Mutating a nanobody against a transposase helix-turn-helix domain

The surface this nanobody covers is made of helices and nearby loops, and it mixes exposed tyrosines and an isoleucine with positively charged side chains. It belongs to a transposase IS30-like helix-turn-helix (HTH) domain-containing protein from Eubacteriales. The structures described here, like every gain or loss in binding, come from computation and not from experiment.

The target sequence: MERRKYKRLSYEDRLRAEKMYKTGMSIAQVAEQLGVTRSTIYRDYKRGVDNRTHTYSAELAQQNLFR

The starting nanobody: QVQLQESGGGLVQAGGSLRLSCAASGGTLSKYATAWFRQAPGKAREFAAGISDDGGYTDYEDSVKGRFTISRDNAKNTMYLQMNSLKPEDTAVYYCAAKKNFSFPGWRQPSGYDYWGKGTQVTVSS

Predicted starting complex, target first:
């Protein structure tokens, strides 16, 4: 599997990430599957995590890109 | 199998500080996501702070944010919890825990962790 440096997550990527998190996939595997670094995953997760439920939403992450 | 040993607990006055250590043996701590949980008398064991296997992600329970800092020294195979501005509500047995595969679901839950220390008592007097 090719690793891609400096790829930005699309909304489709965030939807894929959301599904992968629900299955319990390791973050190493999530980063590999999406072709991004773990740092990219960490930043995006913080954008999309609901502080009350502690669950990731791709929609919330996308909304918070512009803040 | 990794084995975990906490130290640094004790009695401290409110407003004081303590530094907890979690030394690992039988395994390399940097291969694990690790966390501190705490259990107050009569309550469930609850997440306090966590750090990912690569050290790049940290997470804190809201009541300790800004007062507690989780860190790790991979050369010493040891995780730390720096606890500042301690309050009587922080009184609990503190446990370090480790899980092999870092994933986001369940990492705040005790059931997500495979390896546990025996705990160290922290008592904060008013």

Residues are numbered sequentially along each chain, with no antibody numbering scheme. The nanobody uses two loops. CDR2 faces the target's Arg38, Tyr42 and Lys46, while CDR3 reaches across Tyr21, Gly24, Ile27, Tyr42, Tyr45 and His54. Each step mutates the baseline, meaning the best design so far, and is compared with it.

Step 1 puts aspartate in place of the binder's Phe102, a CDR3 residue that packs against the target's Ile27 and Tyr42 and makes a backbone-to-backbone hydrogen bond with Ile27. The variant comes out far behind in the prediction. Asp102 keeps the hydrogen bond and forms a salt bridge with target Arg38, but loses both packing contacts. Elsewhere in the binder, Phe104 gains contact with Tyr42 and Asp54 stops packing on Arg38. The new charge pair apparently cannot repay the loss of a large hydrophobic ring.

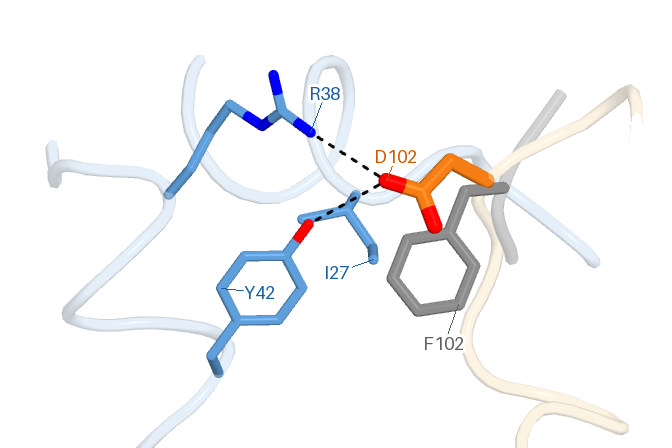
Aspartate in place of Phe102 near Ile27, Arg38 and Tyr42, with the old side chain gray, the new one orange and the target's residues blue. Dashes in these pictures mark polar contacts in a single prediction; the description keeps to bonds found in a majority of the models.

Step 2 tries glycine in place of Phe104, whose ring rests against the target's Tyr21, Ile27 and Tyr45. This is computed to be strongly unfavorable, and no reliable binding position emerges. Glycine has no side chain, so it probably leaves that hydrophobic patch uncovered and may also loosen CDR3.

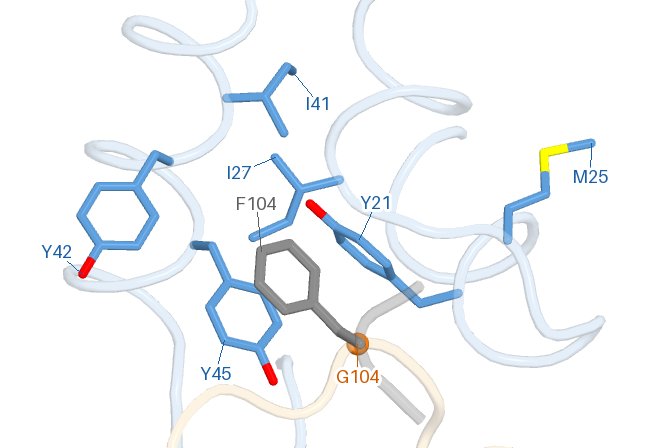
Glycine in place of Phe104, with target Tyr21, Ile27, Tyr42 and Tyr45.

Step 3 moves to CDR2, with histidine in place of Tyr57, which lies against the target's Tyr42 and Lys46. By the score, the result is far inferior. The model cannot place the variant with confidence. Histidine is aromatic too, but its smaller, more polar ring may be a poor match for a tyrosine and the hydrocarbon stem of a lysine.

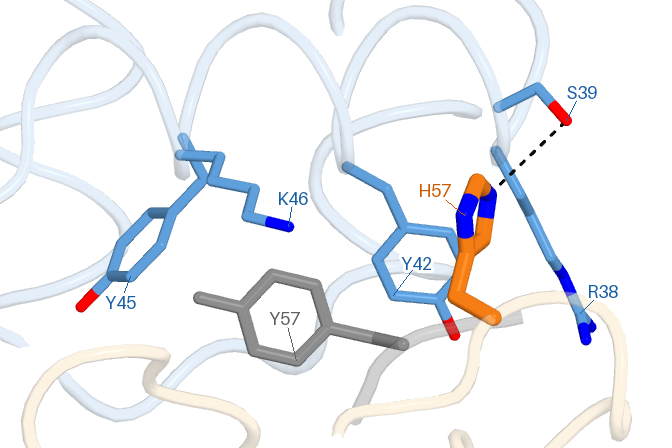
Histidine in place of Tyr57, with target Tyr42, Tyr45 and Lys46.

Step 4 combines glutamate in place of Phe104 with isoleucine in place of Pro105. The phenylalanine covers target Tyr21, Ile27 and Tyr45, and the proline touches Tyr21 and Gly24. The pair falls far behind in the prediction, with no dependable model of the complex. A charge on a hydrophobic patch is a plausible cause, in keeping with step 2, but the isoleucine's share cannot be separated.

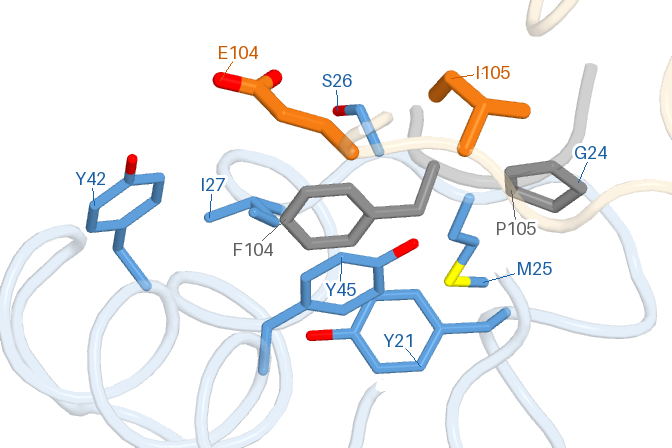
Glutamate in place of Phe104 and isoleucine in place of Pro105, with target Tyr21, Gly24, Ile27 and Tyr45.

Step 5 introduces serine in place of Asp54 and methionine in place of Phe102. Asp54 packs against the target's Arg38 and Tyr42, forming a salt bridge with the first and a hydrogen bond with the second, while Phe102 sits on Ile27 and Tyr42. Together the mutations are computed to be very unfavorable, and the binding position becomes uncertain. Serine cannot make a salt bridge and methionine has no flat ring, so either could be responsible.

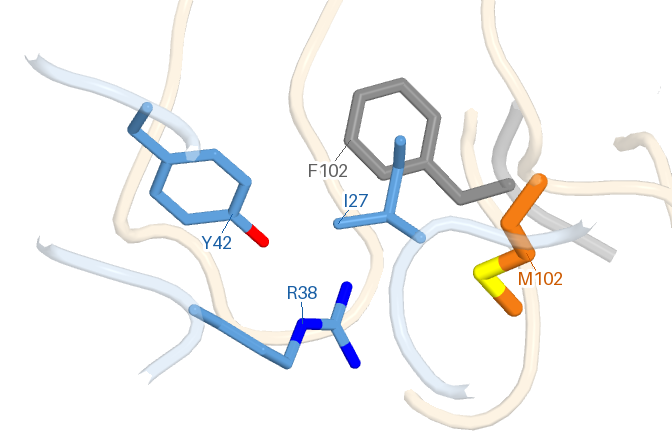
Methionine in place of Phe102, laid onto the earlier design's pose, with target Ile27, Arg38 and Tyr42.

Step 6 tests lysine in place of Gly56, a CDR2 residue that only grazes the target's Tyr42. The variant is much inferior by the score and has no trustworthy placement. There may be little room for a side chain here, or the loop may need a backbone shape that glycine adopts most easily.

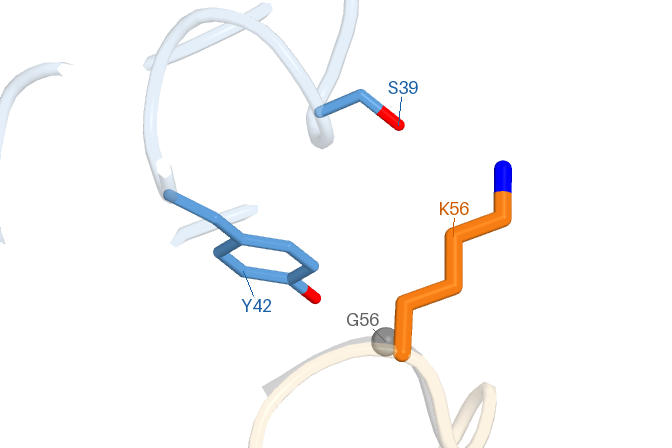
Lysine in place of Gly56, laid onto the earlier design's pose, with target Ser39 and Tyr42.

Step 7 makes two mutations in CDR3: glutamate in place of Asn101, which brushes the target's Ser26, and serine in place of Gly112, which has no steady contact with the target. This design comes out ahead in the prediction and becomes the baseline, so both mutations carry forward. Glu101 now packs against Ser26, while Ser112 still makes no lasting contact. The longer glutamate may reach the target better, or the serine may steady the loop, but neither is tested alone.

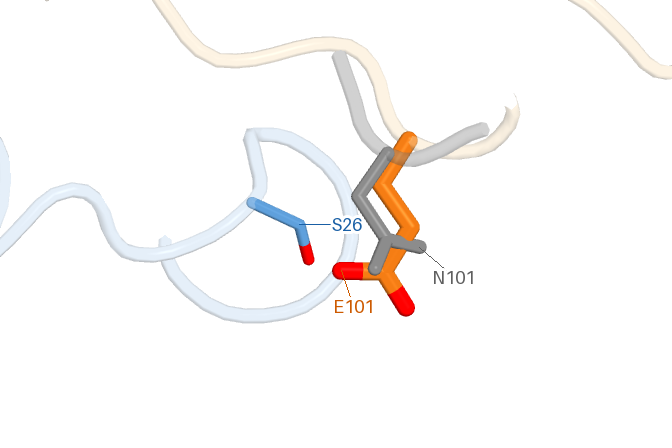
Glutamate in place of Asn101, with target Ser26.

Step 8 pairs aspartate in place of Ser52, which lightly touches target Tyr42 from CDR2, with tyrosine in place of Arg108, which rests on target His54 from CDR3. The combination is computed to be heavily unfavorable and yields no confident arrangement. Aspartate would put a third consecutive acid beside the binder's Asp53 and Asp54, and tyrosine may fit His54 less well than a flexible arginine. The result cannot distinguish these explanations.

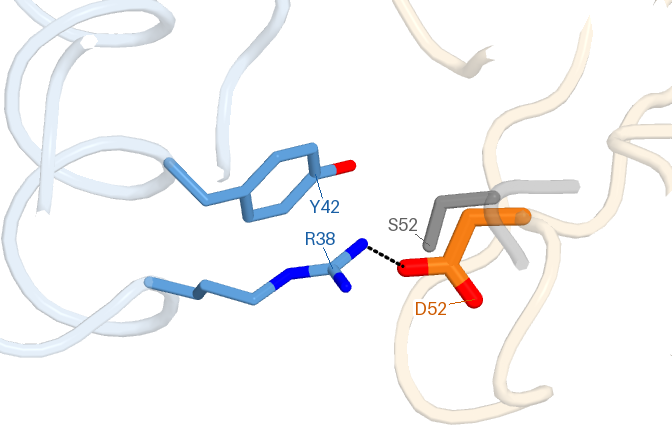
Aspartate in place of Ser52, with target Arg38 and Tyr42.

Step 9 uses serine in place of Asp54 and glutamate in place of Tyr57. The aspartate engages the target's Arg38 and Tyr42, and in this baseline the tyrosine packs against Tyr45 as well as Tyr42 and Lys46. The prediction puts the variant far behind, without a credible bound position. Glutamate could in principle pair with Lys46, but losing a salt bridge and an aromatic ring together probably leaves CDR2 little to hold with.

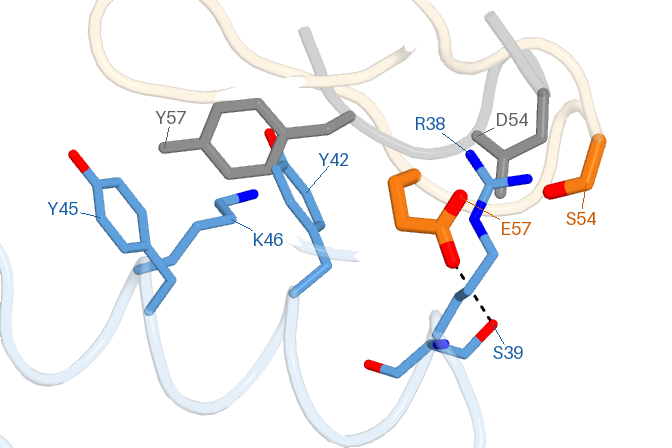
Glutamate in place of Tyr57 and serine in place of Asp54, with target Arg38, Tyr42, Tyr45 and Lys46.

Step 10 places alanine in place of Gly56, the residue that skims target Tyr42. The variant is inferior by the score, though less severely than the lysine variant was. Ala56 does pack against Tyr42, so an added contact is not necessarily a predicted gain. Even a methyl group may crowd the site or strain the loop.

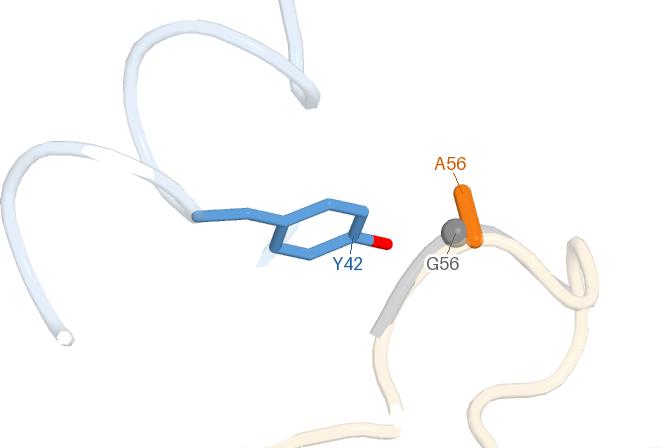
Alanine in place of Gly56, with target Tyr42.

Step 11 tries isoleucine in place of Phe102, which bridges the target's Ile27 and Tyr42. The mutation is computed to be strongly unfavorable. Ile102 keeps the backbone hydrogen bond and the packing with Ile27, and the binder's Glu101 gains a hydrogen bond to target Ser26, but the Tyr42 contact disappears. Hydrophobicity alone seems insufficient: the side chain probably needs the ring's reach to touch both partners.

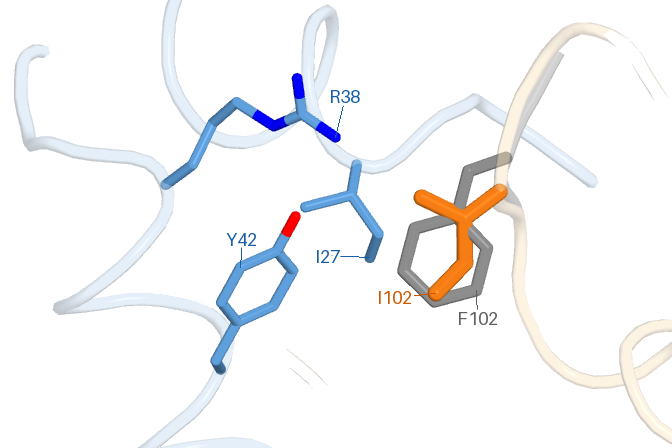
Isoleucine in place of Phe102, with target Ile27, Arg38 and Tyr42.

Step 12 brings asparagine in place of Tyr57 and glutamine in place of Arg108. The tyrosine lies along target Tyr42, Tyr45 and Lys46, and the arginine meets target His54. This design trails far behind in the prediction and cannot be positioned reliably. Both replacements are smaller than the originals and may fall short of their partners. Step 3 makes the loss of Tyr57 a likely contributor, leaving the role of Arg108 unresolved.

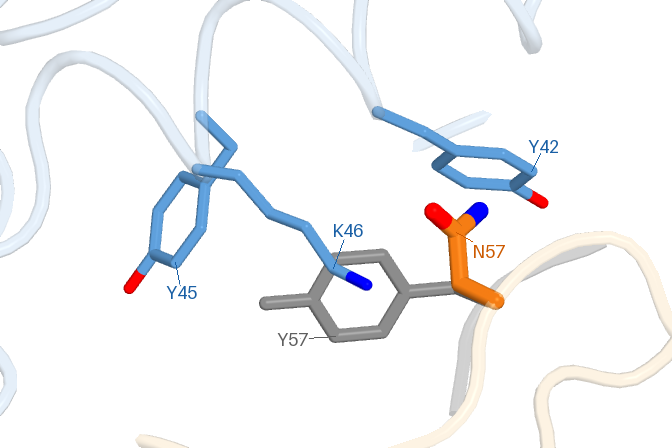
Asparagine in place of Tyr57, laid onto the earlier design's pose, with target Tyr42, Tyr45 and Lys46.

Step 13 sets tryptophan in place of both Gly56, at the edge of target Tyr42, and Tyr57, against Tyr42, Tyr45 and Lys46. By the score, the double mutant is far inferior. Yet Trp56 packs on Tyr42 and Trp57 keeps all three of the tyrosine's partners, so the contacts do not explain the drop. The earlier results at position 56 cast suspicion on replacing the glycine, but Trp57 is never tested by itself.

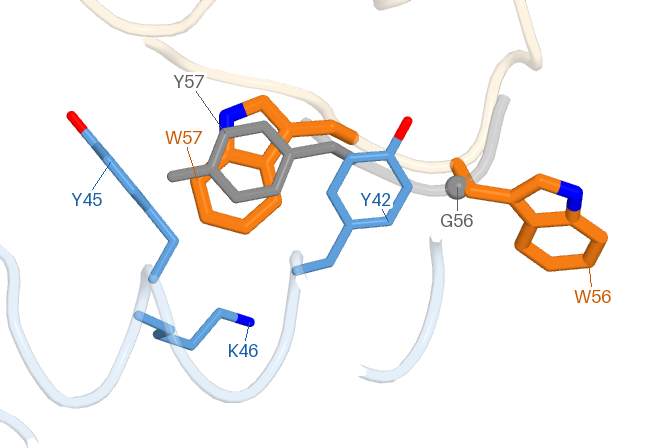
Tryptophan in place of both Gly56 and Tyr57, with target Tyr42, Tyr45 and Lys46.

Step 14 has glycine in place of Ser52, which just reaches target Tyr42, and alanine in place of Phe102, which packs on Ile27 and Tyr42. The outcome is computed to be very unfavorable, with no convincing bound structure. Alanine is presumably too short to span the two target residues, which would fit the other results at 102. The glycine's effect remains unknown.

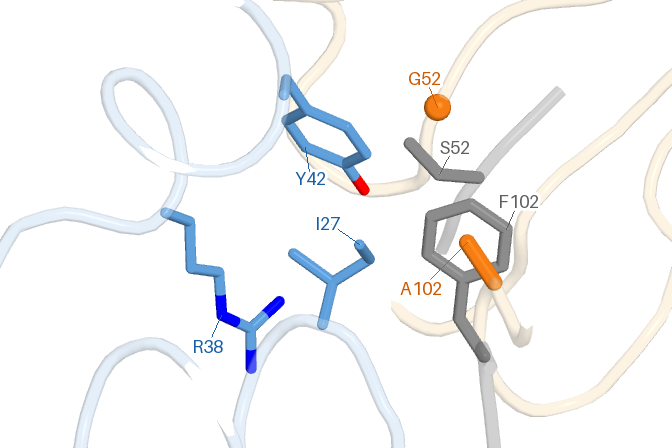
Alanine in place of Phe102 and glycine in place of Ser52, with target Ile27, Arg38 and Tyr42.

Step 15 tests proline in place of Phe102, whose ring touches target Ile27 and Tyr42 and whose backbone bonds to Ile27. The variant comes out far behind in the prediction, and its placement is uncertain. Besides lacking the aromatic ring, proline restricts the backbone and has no amide hydrogen, so it may also disturb the backbone pairing.

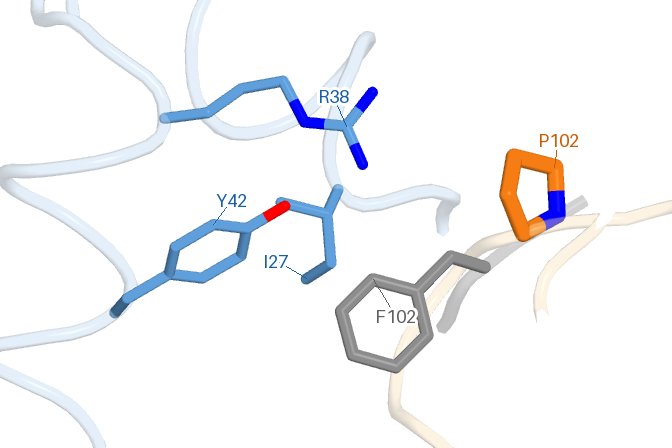
Proline in place of Phe102, laid onto the earlier design's pose, with target Ile27, Arg38 and Tyr42.

Step 16 puts alanine in place of Asp53, the CDR2 residue whose one contact is a salt bridge with target Arg38. This proves much inferior by the score, and the model finds no dependable position for the binder. Since the binder's Asp54 is still present, the result suggests that one acid beside Arg38 is not enough, although Asp53 could also help shape its loop.

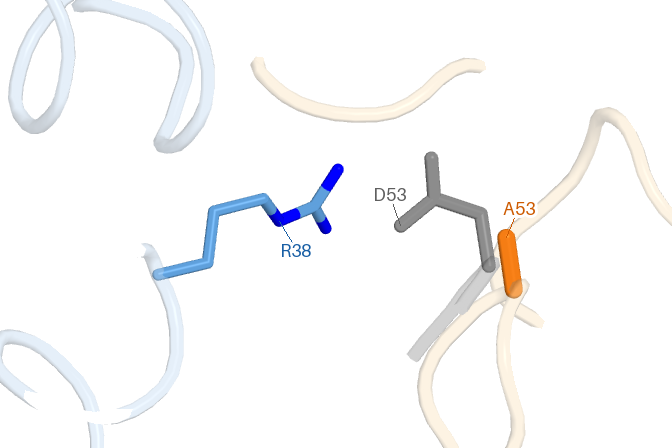
Alanine in place of Asp53, laid onto the earlier design's pose, with target Arg38.

Step 17 introduces lysine in place of Pro105, which packs against the target's Tyr21 and Gly24. The mutation is computed to be favorable and is kept. Lys105 retains the Gly24 contact and gives up Tyr21, while the binder's Ser103 regains a contact with Gly24 seen in the starting design. Removing proline's constraint may let CDR3 settle against this target loop, though the contacts give no clear explanation.

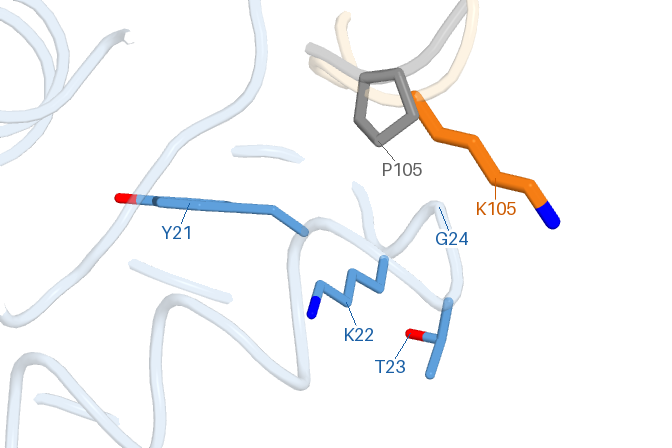
Lysine in place of Pro105, with target Tyr21, Lys22, Thr23 and Gly24.

The best design overall is the one from step 17, carrying Glu101, Lys105 and Ser112. It comes out ahead of the starting nanobody in the prediction, and its interface is modelled with confidence, including a backbone hydrogen bond from the binder's Thr58 to target Lys46.

Its sequence: QVQLQESGGGLVQAGGSLRLSCAASGGTLSKYATAWFRQAPGKAREFAAGISDDGGYTDYEDSVKGRFTISRDNAKNTMYLQMNSLKPEDTAVYYCAAKKEFSFKGWRQPSSYDYWGKGTQVTVSS

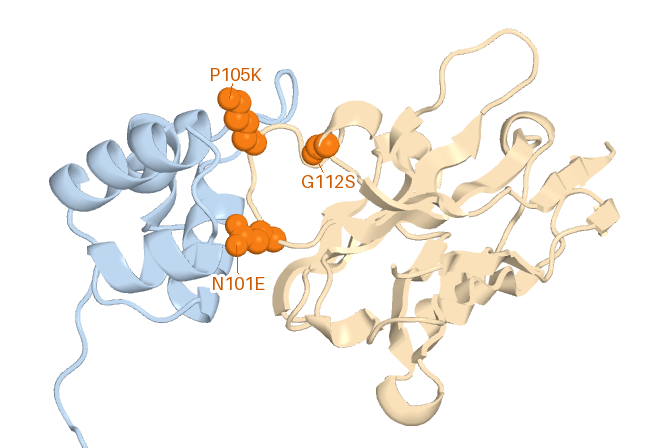
The whole final complex, with the target pale blue, the binder pale orange and the side chains that differ from the start as orange spheres.

For this target, the predictions favor a binder with aromatic rings at three positions. Phenylalanine at 102 spans the target's Ile27 and Tyr42 while its backbone bonds to Ile27, phenylalanine at 104 covers Tyr21, Ile27 and Tyr45, and tyrosine at 57 lies along Tyr42, Tyr45 and Lys46. They also favor aspartates at 53 and 54 facing target Arg38, with the direct evidence coming from 53, and glycine at 56. The binder's Ser52 and Arg108 are reasonable to keep, though they change only alongside other mutations.

The predicted gains lie in CDR3 outside the aromatic anchors: lysine at 105, and glutamate at 101 together with serine at 112. What the predictions disfavor is trading an anchoring ring for a smaller, aliphatic or charged side chain, removing an acid from beside Arg38, or adding any of the tested side chains at 56, even when the mutation creates a new contact.